# Mutating a minibinder against a Hymenobacter DUF7878 protein

The target was a DUF7878 domain-containing protein from Hymenobacter.

Target sequence: MKFLFRITEVNKALLIKYPYAALDGSLTVLIKEVMFFDNEGISLLDFAMCVGKWLKEIATGSFLDFDYSSNEYEENPVLHFSRINNHYYTLHSAWVESYADNILGLGEITHCLRIFLQELDTYMQQEYGVAFSNIPLLTLH

Starting binder: MTVIEKLVARIVRQLAEMYPGPRAARALAERSAELPSASYEEVLRRADEIEARLREIEREEAQ

A model of the two together, with the target as the first chain:
Amino acid sequence: MKFLFRITEVNKALLIKYPYAALDGSLTVLIKEVMFFDNEGISLLDFAMCVGKWLKEIATGSFLDFDYSSNEYEENPVLHFSRINNHYYTLHSAWVESYADNILGLGEITHCLRIFLQELDTYMQQEYGVAFSNIPLLTLH
Amino acid sequence: MTVIEKLVARIVRQLAEMYPGPRAARALAERSAELPSASYEEVLRRADEIEARLREIEREEAQ
């Protein structure tokens, strides 16, 4: 699977103090090269924070559902990984009306989300001079 | 949701995650209640004042 992003709006005045309010973008989720989700209006750093928190839970052996929801959206969850067991999850979204059940390995999910975080961090550094290490709650460790 | 309401939601969520203690959460809720109806500039100014108070609360609880 792949998580792809594009930054669509940046408020540079906010990047230092309120980075989570500073970026809007598109998020695309591909499962076996089939588009599951492709939407704009996503707070990409807020999504990244939720990803980072969940990855820490998984790393400590807490095999919880992943949920990305926000009261800024009319429909939630935006993305949700429902646990079947400690190795397999299903992907859901209130923004996607019809889809086949996608049984996904936890290892693949976490690997692809780590790649997403690395790519977003690199993009932020290159384009805006702001690394995750300078953003509250995205500073790993 | 309006542009201001979205801005407020994102700022409040950031502050809530940065200052998770129960006193801080209560202070954030109380002091941010009227932000969605404020101007853009007033939201930013008041957000700075709210964070200063949340930081003070965090320091008091660490003593």
């Amino acid at each position: 699977m792949k998580f792809l992003f594009r930054i669509t709006e940046v408020n540079k005045a906010l990047l230092i103090k309120y980075p989570y309010a500073a970026l809007d973008g598109s998020l695309t989720v591909l499962i076996k090269e089939v588009m599951f989700f492709d939407n704009e209006g996503i707070s990409l750093l807020d999504f990244a924070m939720c990803v980072g928190k969940w990855l820490k839970e998984i790393a400590t052996g807490s095999f919880l559902d992943f949920d990305y929801s926000s009261n800024e959206y009319e429909e939630n969850p935006v993305l949700h990984f429902s646990r079947i067991n400690n190795h397999y999850y299903t992907l859901h979204s209130a923004w996607v009306e019809s889809y086949a059940d996608n049984i996904l390995g936890l290892g693949e999910i976490t690997h692809c989300l780590r790649i997403f975080l690395q790519e977003l961090d690199t993009y932020m550094q290159q384009e805006y001079g702001v690394a995750f290490s300078n953003i509250p709650l995205l500073t790993l460790h | 949701m309006t542009v201001i309401e979205k801005l407020v939601a994102r700022i409040v969520r950031q502050l809530a995650e940065m200052y998770p203690g129960p006193r801080a959460a209560r202070a954030l809720a109380e002091r941010s209640a009227e932000l969605p109806s404020a101007s853009y500039e007033e939201v930013l100014r008041r957000a700075d004042e709210i964070e200063a108070r949340l930081r003070e609360i965090e320091r008091e609880e660490a003593q």

All structures and binding effects described here were predicted, and none was measured.

## 1. Glutamate 17 to valine

The first candidate changed binder glutamate 17 to valine, in helix 1, and the predicted effect was positive. Valine kept the contact with target Met49 but gave up Leu137 and a salt bridge to Lys53. Meanwhile, binder Arg13 settled against target Tyr20 and Ser70, and binder Arg10 gained a hydrogen bond to the target's Gly41 backbone. A shorter side chain may have let these arginines fit better. This candidate became the parent.

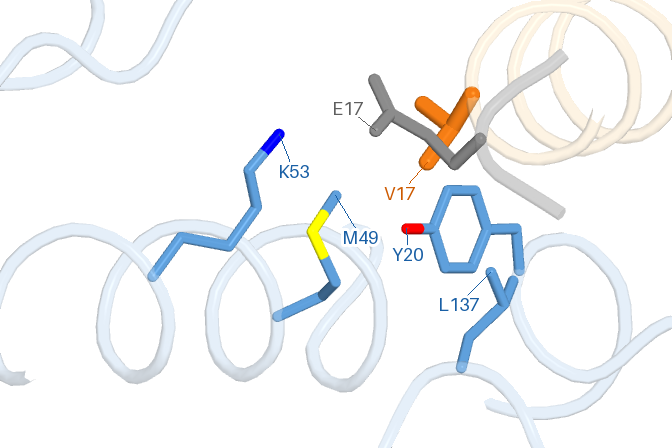
Glutamate 17 to valine, with the old side chain gray, the new one orange, and target Tyr20, Met49, Lys53 and Leu137 blue. Dashes in these pictures mark polar contacts in a single prediction; the text follows the consensus of the predictions, so the two can differ.

## 2. Alanine 47 to phenylalanine

Mutating alanine 47 to phenylalanine, in the binder's helix 3, was expected to reduce affinity. Alanine had rested against target Tyr18, whereas the much larger ring only grazed it, perhaps because it could not fit the same space.

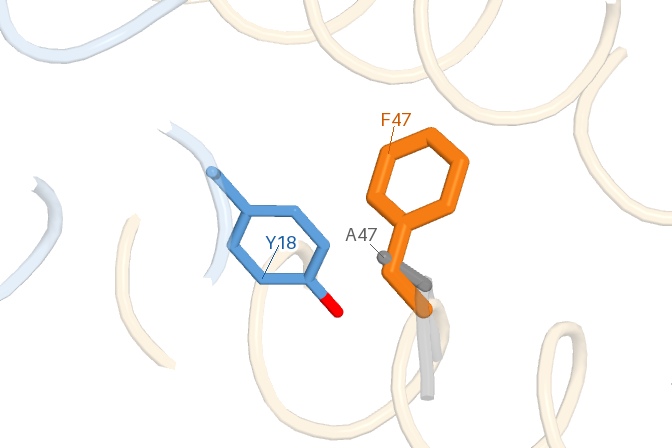
Alanine 47 to phenylalanine, beside target Tyr18.

## 3. Leucine 15 to tryptophan and valine 17 to arginine

This candidate combined leucine 15 to tryptophan with valine 17 to arginine in helix 1, and the modelled interface deteriorated. Tryptophan reached target Tyr18, where leucine had made no lasting contact, and arginine added a salt bridge to target Asp46. However, binder Arg10 and Arg13 both lost touch with target Tyr20. Neither mutation was tested alone, so the cost could not be assigned.

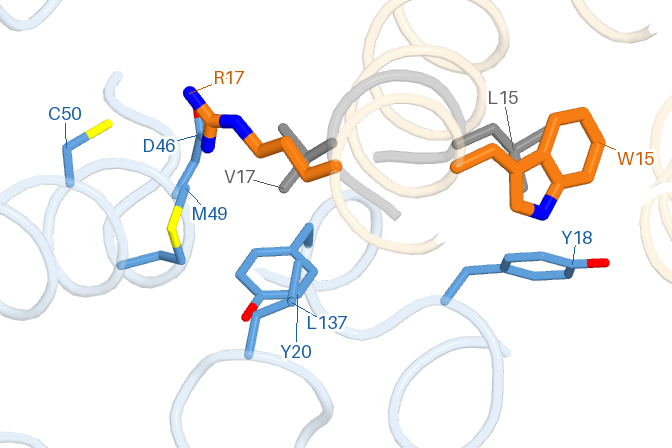
Leucine 15 to tryptophan and valine 17 to arginine, with target Tyr18, Tyr20, Asp46 and Met49.

## 4. Glutamine 14 to valine and alanine 47 to methionine

Together, glutamine 14 to valine and alanine 47 to methionine were predicted to be strongly deleterious. The binder could no longer be placed reliably. In the parent, Gln14 of helix 1 hydrogen-bonded to the target backbone at Lys17 and Tyr20. Valine's side chain cannot make such bonds, although methionine crowding target Tyr18 might also have contributed.

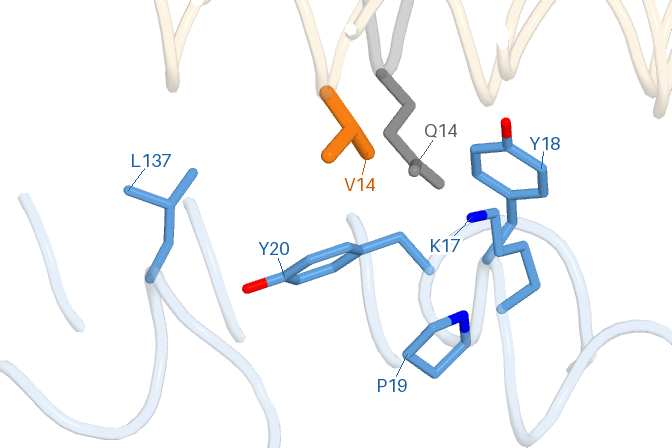
Glutamine 14 to valine, with target Lys17, Tyr18, Pro19 and Tyr20.

## 5. Lysine 6 to arginine

Changing lysine 6 to arginine in helix 1 had a negative predicted effect. Lysine had only brushed target Asp24 and Glu72, while arginine formed salt bridges with both and bonded to the Gly41 backbone. Those were already partners of binder Arg10, which lost its own bond to Gly41, suggesting that the two arginines competed for one site.

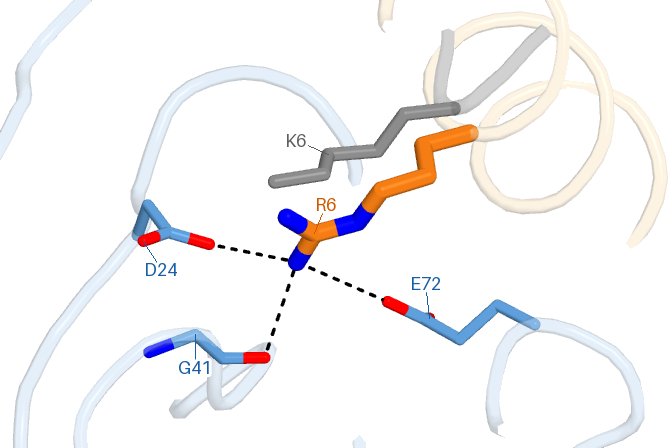
Lysine 6 to arginine, near target Asp24, Gly41 and Glu72.

## 6. Isoleucine 11 to tryptophan and arginine 13 to methionine

Pairing isoleucine 11 to tryptophan with arginine 13 to methionine, both in helix 1, was expected to reduce affinity sharply. No dependable binding arrangement emerged. Methionine could not replace arginine's salt bridge to target Asp46, and tryptophan may have been too bulky for isoleucine's place against target Tyr18. Either could have been responsible.

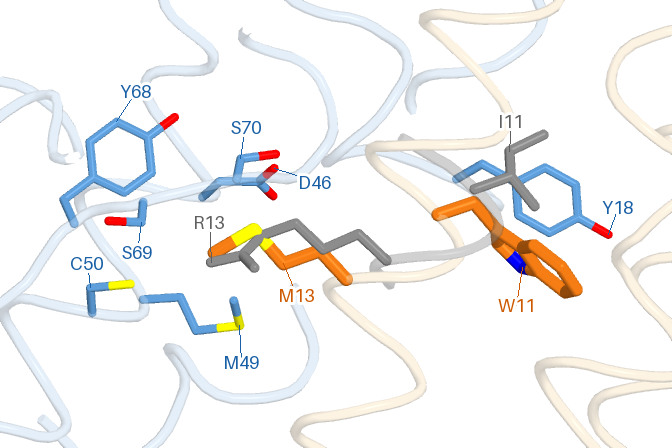
Isoleucine 11 to tryptophan and arginine 13 to methionine, with target Tyr18, Asp46, Ser69 and Ser70.

## 7. Arginine 13 to tyrosine

With the single binder mutation arginine 13 to tyrosine, the modelled interface deteriorated greatly. Tyrosine hydrogen-bonded to target Asp46 and touched Met49, but the salt bridge, the bond to the Ser69 backbone and the contacts with Tyr20 and Ser70 disappeared. A neutral ring seemed a poor substitute for a flexible, positive side chain beside this target aspartate.

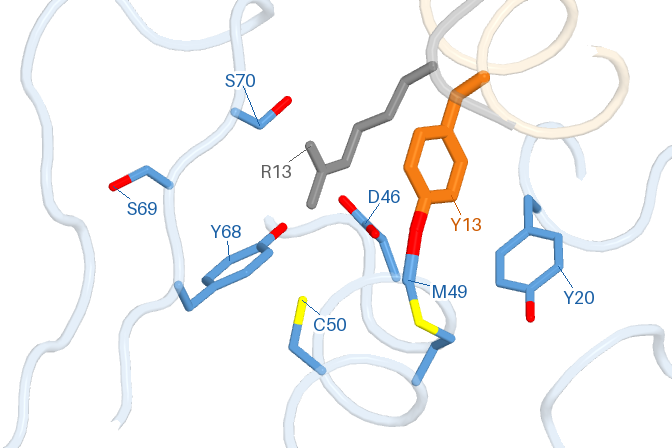
Arginine 13 to tyrosine, among target Tyr20, Asp46, Met49 and Ser69.

## 8. Arginine 10 to aspartate

The predicted effect of arginine 10 to aspartate, in helix 1, was strongly negative. The binder's position became uncertain. Arginine had formed salt bridges with target Asp24 and Glu72 while lying against Tyr20, Ala21 and Ser43. Aspartate offered less reach and probably turned attraction into repulsion.

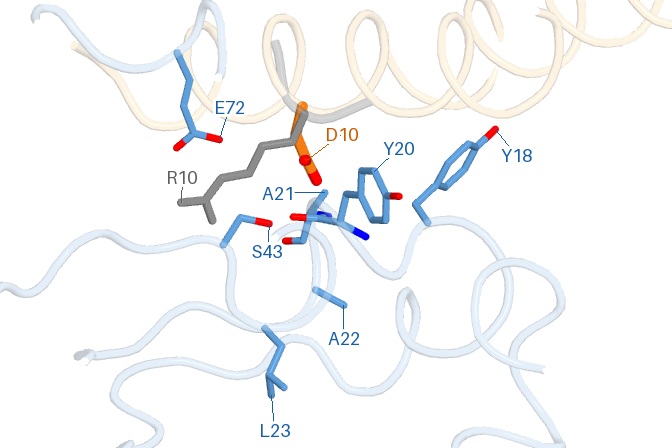
Arginine 10 to aspartate, overlaid on the parent's pose, with target Tyr20, Ala21, Ser43 and Glu72.

## 9. Lysine 6 to leucine and isoleucine 11 to lysine

A candidate carrying lysine 6 to leucine and isoleucine 11 to lysine was predicted to be highly deleterious. It yielded no trustworthy model of the complex. Leucine removed a positive charge near target Asp24 and Glu72, while lysine put a charge into a hydrophobic contact with target Tyr18. Both were plausible costs, and they could not be separated.

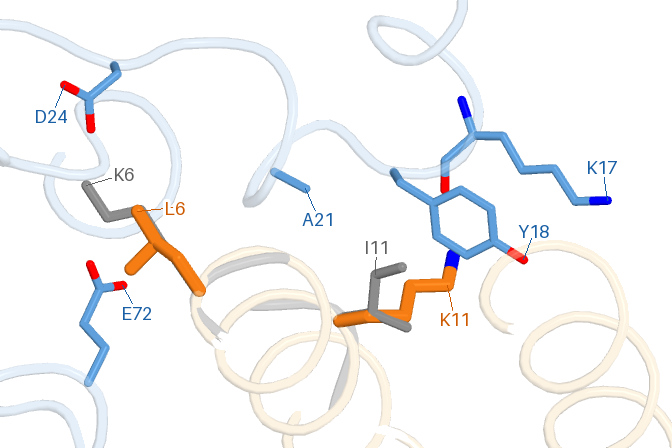
Lysine 6 to leucine and isoleucine 11 to lysine, superimposed on the parent's pose, with target Tyr18, Asp24 and Glu72.

## 10. Glutamine 14 to tryptophan and tyrosine 40 to phenylalanine

Introducing glutamine 14 to tryptophan alongside tyrosine 40 to phenylalanine was expected to reduce affinity substantially. Tryptophan reached a hydrophobic target patch including Met49, Ile135 and Leu138, but forfeited glutamine's bonds to the target backbone. In helix 3, phenylalanine still touched target Asn11 but lacked the hydroxyl to bond with it. The added hydrophobic contact apparently did not repay the lost hydrogen bonds.

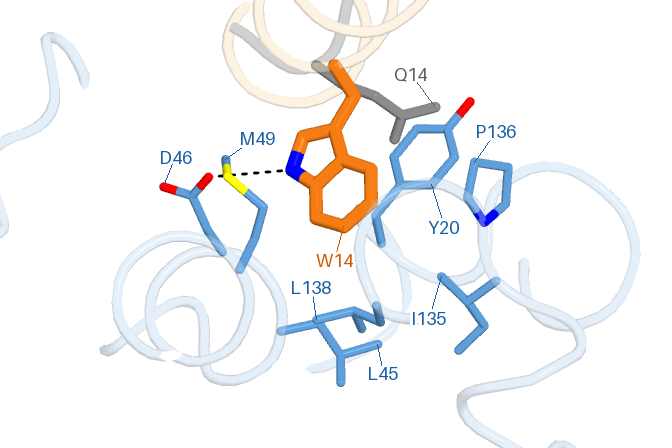
Glutamine 14 to tryptophan, with target Tyr20, Met49, Ile135 and Leu138.

## 11. Leucine 7 to glutamate

Mutating leucine 7 to glutamate in helix 1 made the modelled interface deteriorate markedly. Leucine had lightly touched target Leu14 and Ala21, whereas glutamate lay against Leu14 and hydrogen-bonded to Asn11. Elsewhere, binder Met1 and Ala9 lost target Glu72. The contacts did not readily explain so large a decline, though partly burying a charge may have been costly.

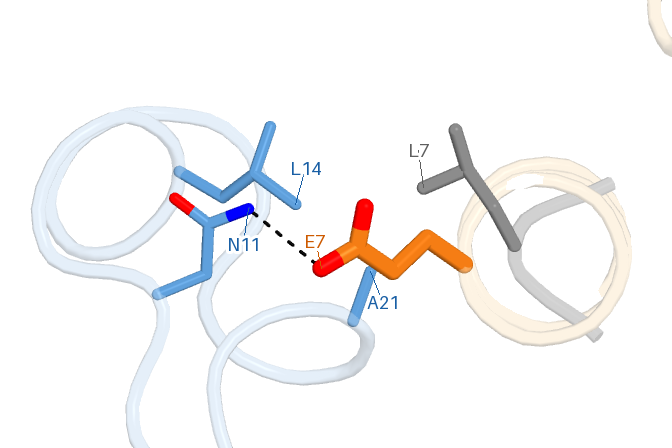
Leucine 7 to glutamate, near target Asn11, Leu14 and Ala21.

## 12. Glutamate 51 to phenylalanine

In helix 3, glutamate 51 to phenylalanine was predicted to be beneficial. Glutamate had scarcely reached target Lys17, but the ring lay against both Lys17 and Tyr18, and the backbone of binder Ala47 gained a hydrogen bond to that tyrosine. Lysine's hydrocarbon stem and tyrosine's ring likely offered a good surface for an aromatic group. This candidate became the parent, retaining Val17.

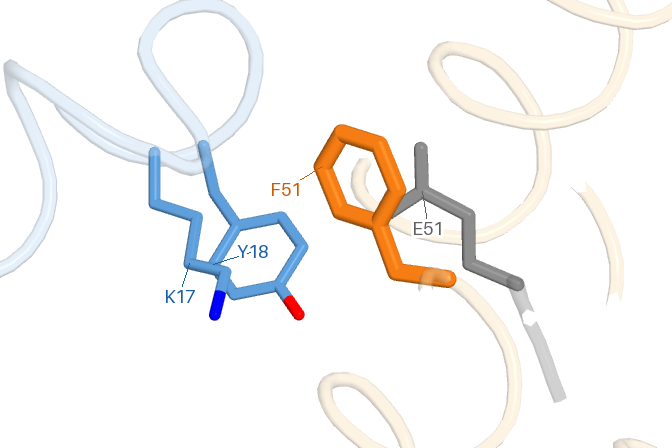
Glutamate 51 to phenylalanine, beside target Lys17 and Tyr18.

## 13. Valine 17 to aspartate and glutamate 61 to aspartate

The combination of valine 17 to aspartate and glutamate 61 to aspartate was expected to enhance affinity. Binder position 17 traded target Met49 and Leu137 for close contact and a hydrogen bond with Tyr20. Binder Arg10 and Arg13 also regained contacts with that tyrosine, which they had lost when Phe51 arrived. These gains may have outweighed repulsion between the new Asp17 and target Asp46. Position 61, in helix 3, made no persistent target contact in either form, but its contribution was not isolated. Both mutations were carried forward.

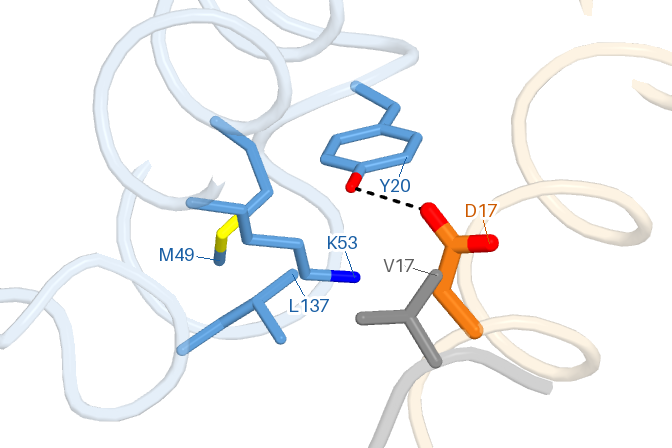
Valine 17 to aspartate, with target Tyr20, Met49, Lys53 and Leu137.

## 14. Arginine 13 to tyrosine

Arginine 13 to tyrosine was tried on the new parent, and the predicted effect was negative. This time tyrosine preserved the contacts with target Tyr20 and Ser70 and the bond to the Ser69 backbone, while binder Asp17 paired with target Lys53. That may explain why the penalty was milder than in candidate 7. In both backgrounds, however, the salt bridge to target Asp46 was lost.

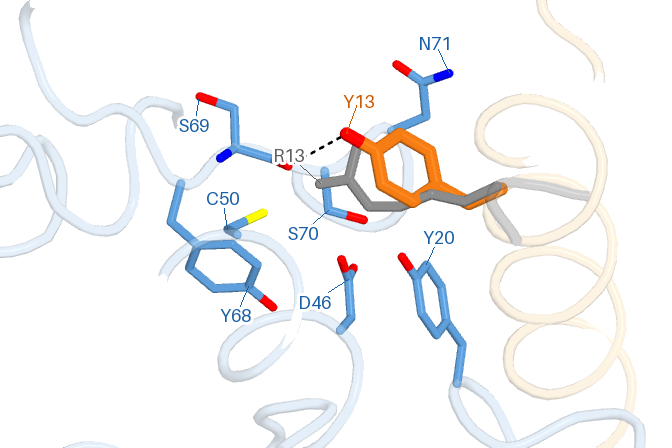
Arginine 13 to tyrosine, with target Tyr20, Asp46, Ser69, Ser70 and Asn71.

## 15. Leucine 44 to methionine

Changing leucine 44 to methionine in helix 3 was predicted to be roughly neutral. The side chain switched from target Leu14 to Tyr18, apparently exchanging one hydrophobic contact for another of similar value. The parent kept its leucine.

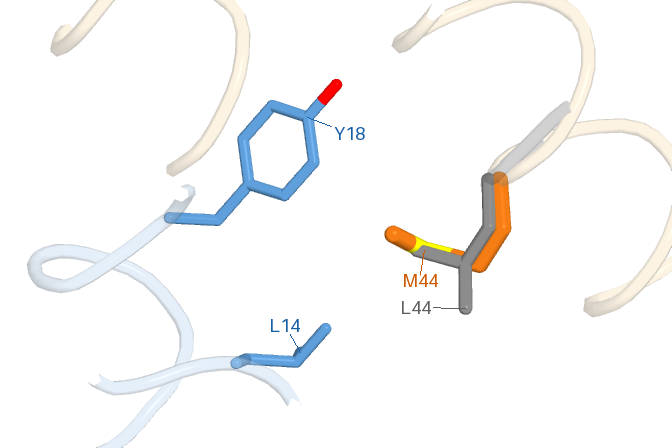
Leucine 44 to methionine, near target Leu14 and Tyr18.

## 16. Arginine 10 to glutamate

The binder mutation arginine 10 to glutamate was expected to reduce affinity severely. As with aspartate, the complex could not be modelled reliably. The longer acid brought no rescue, consistent with a need for positive charge beside target Asp24 and Glu72.

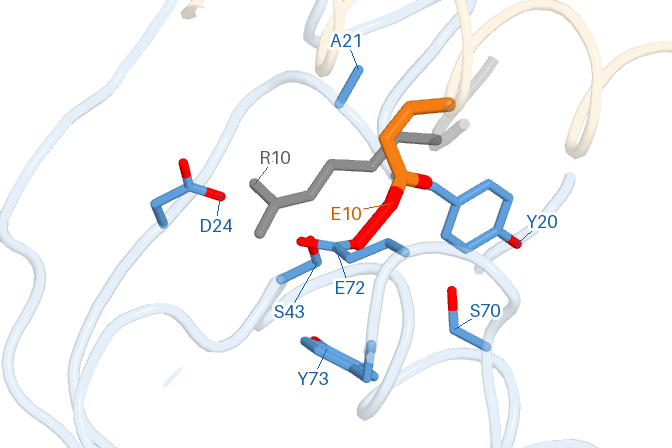
Arginine 10 to glutamate, with target Tyr20, Asp24, Ser43 and Glu72.

## The final design and what the predictions favored

Candidate 13 was the best overall, with a confidently modelled interface and a large predicted improvement over the start. Its net mutations were glutamate 17 to aspartate, glutamate 51 to phenylalanine and glutamate 61 to aspartate.

Final binder: MTVIEKLVARIVRQLADMYPGPRAARALAERSAELPSASYEEVLRRADEIFARLREIEREDAQ

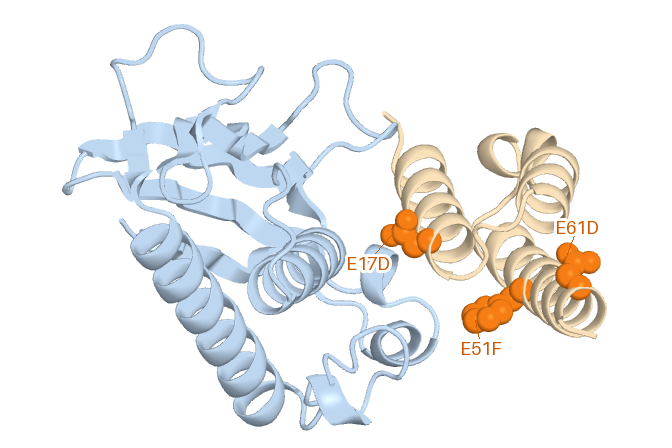
The final complex, with the target pale blue, the binder pale orange and the side chains that differ from the start as orange spheres.

On binder helix 1, the predictions favored arginines facing the target's acids: Arg10 for Asp24 and Glu72, and Arg13 for Asp46. They were also consistent with keeping Gln14 to bond with the target backbone and hydrophobic Ile11 against target Tyr18, although these were changed only in double mutants. Position 17 did best with a short side chain, either valine or an aspartate that bonded to target Tyr20.

On helix 3, the predictions favored an aromatic ring at position 51 against target Lys17 and Tyr18, and a small residue at 47. Either leucine or methionine served at 44. Binder Tyr40 and Asp48 supplied polar contacts, the first to target Asn11 and the second to Lys17 and Tyr18, but their individual importance was untested.

The predictions argued against acids at binder positions 7 and 10, loss of the charge at 13, bulk at 47 and a competing arginine at 6. New contacts alone did not ensure a predicted gain, and several candidates that made them fared worse while displacing contacts the binder already had.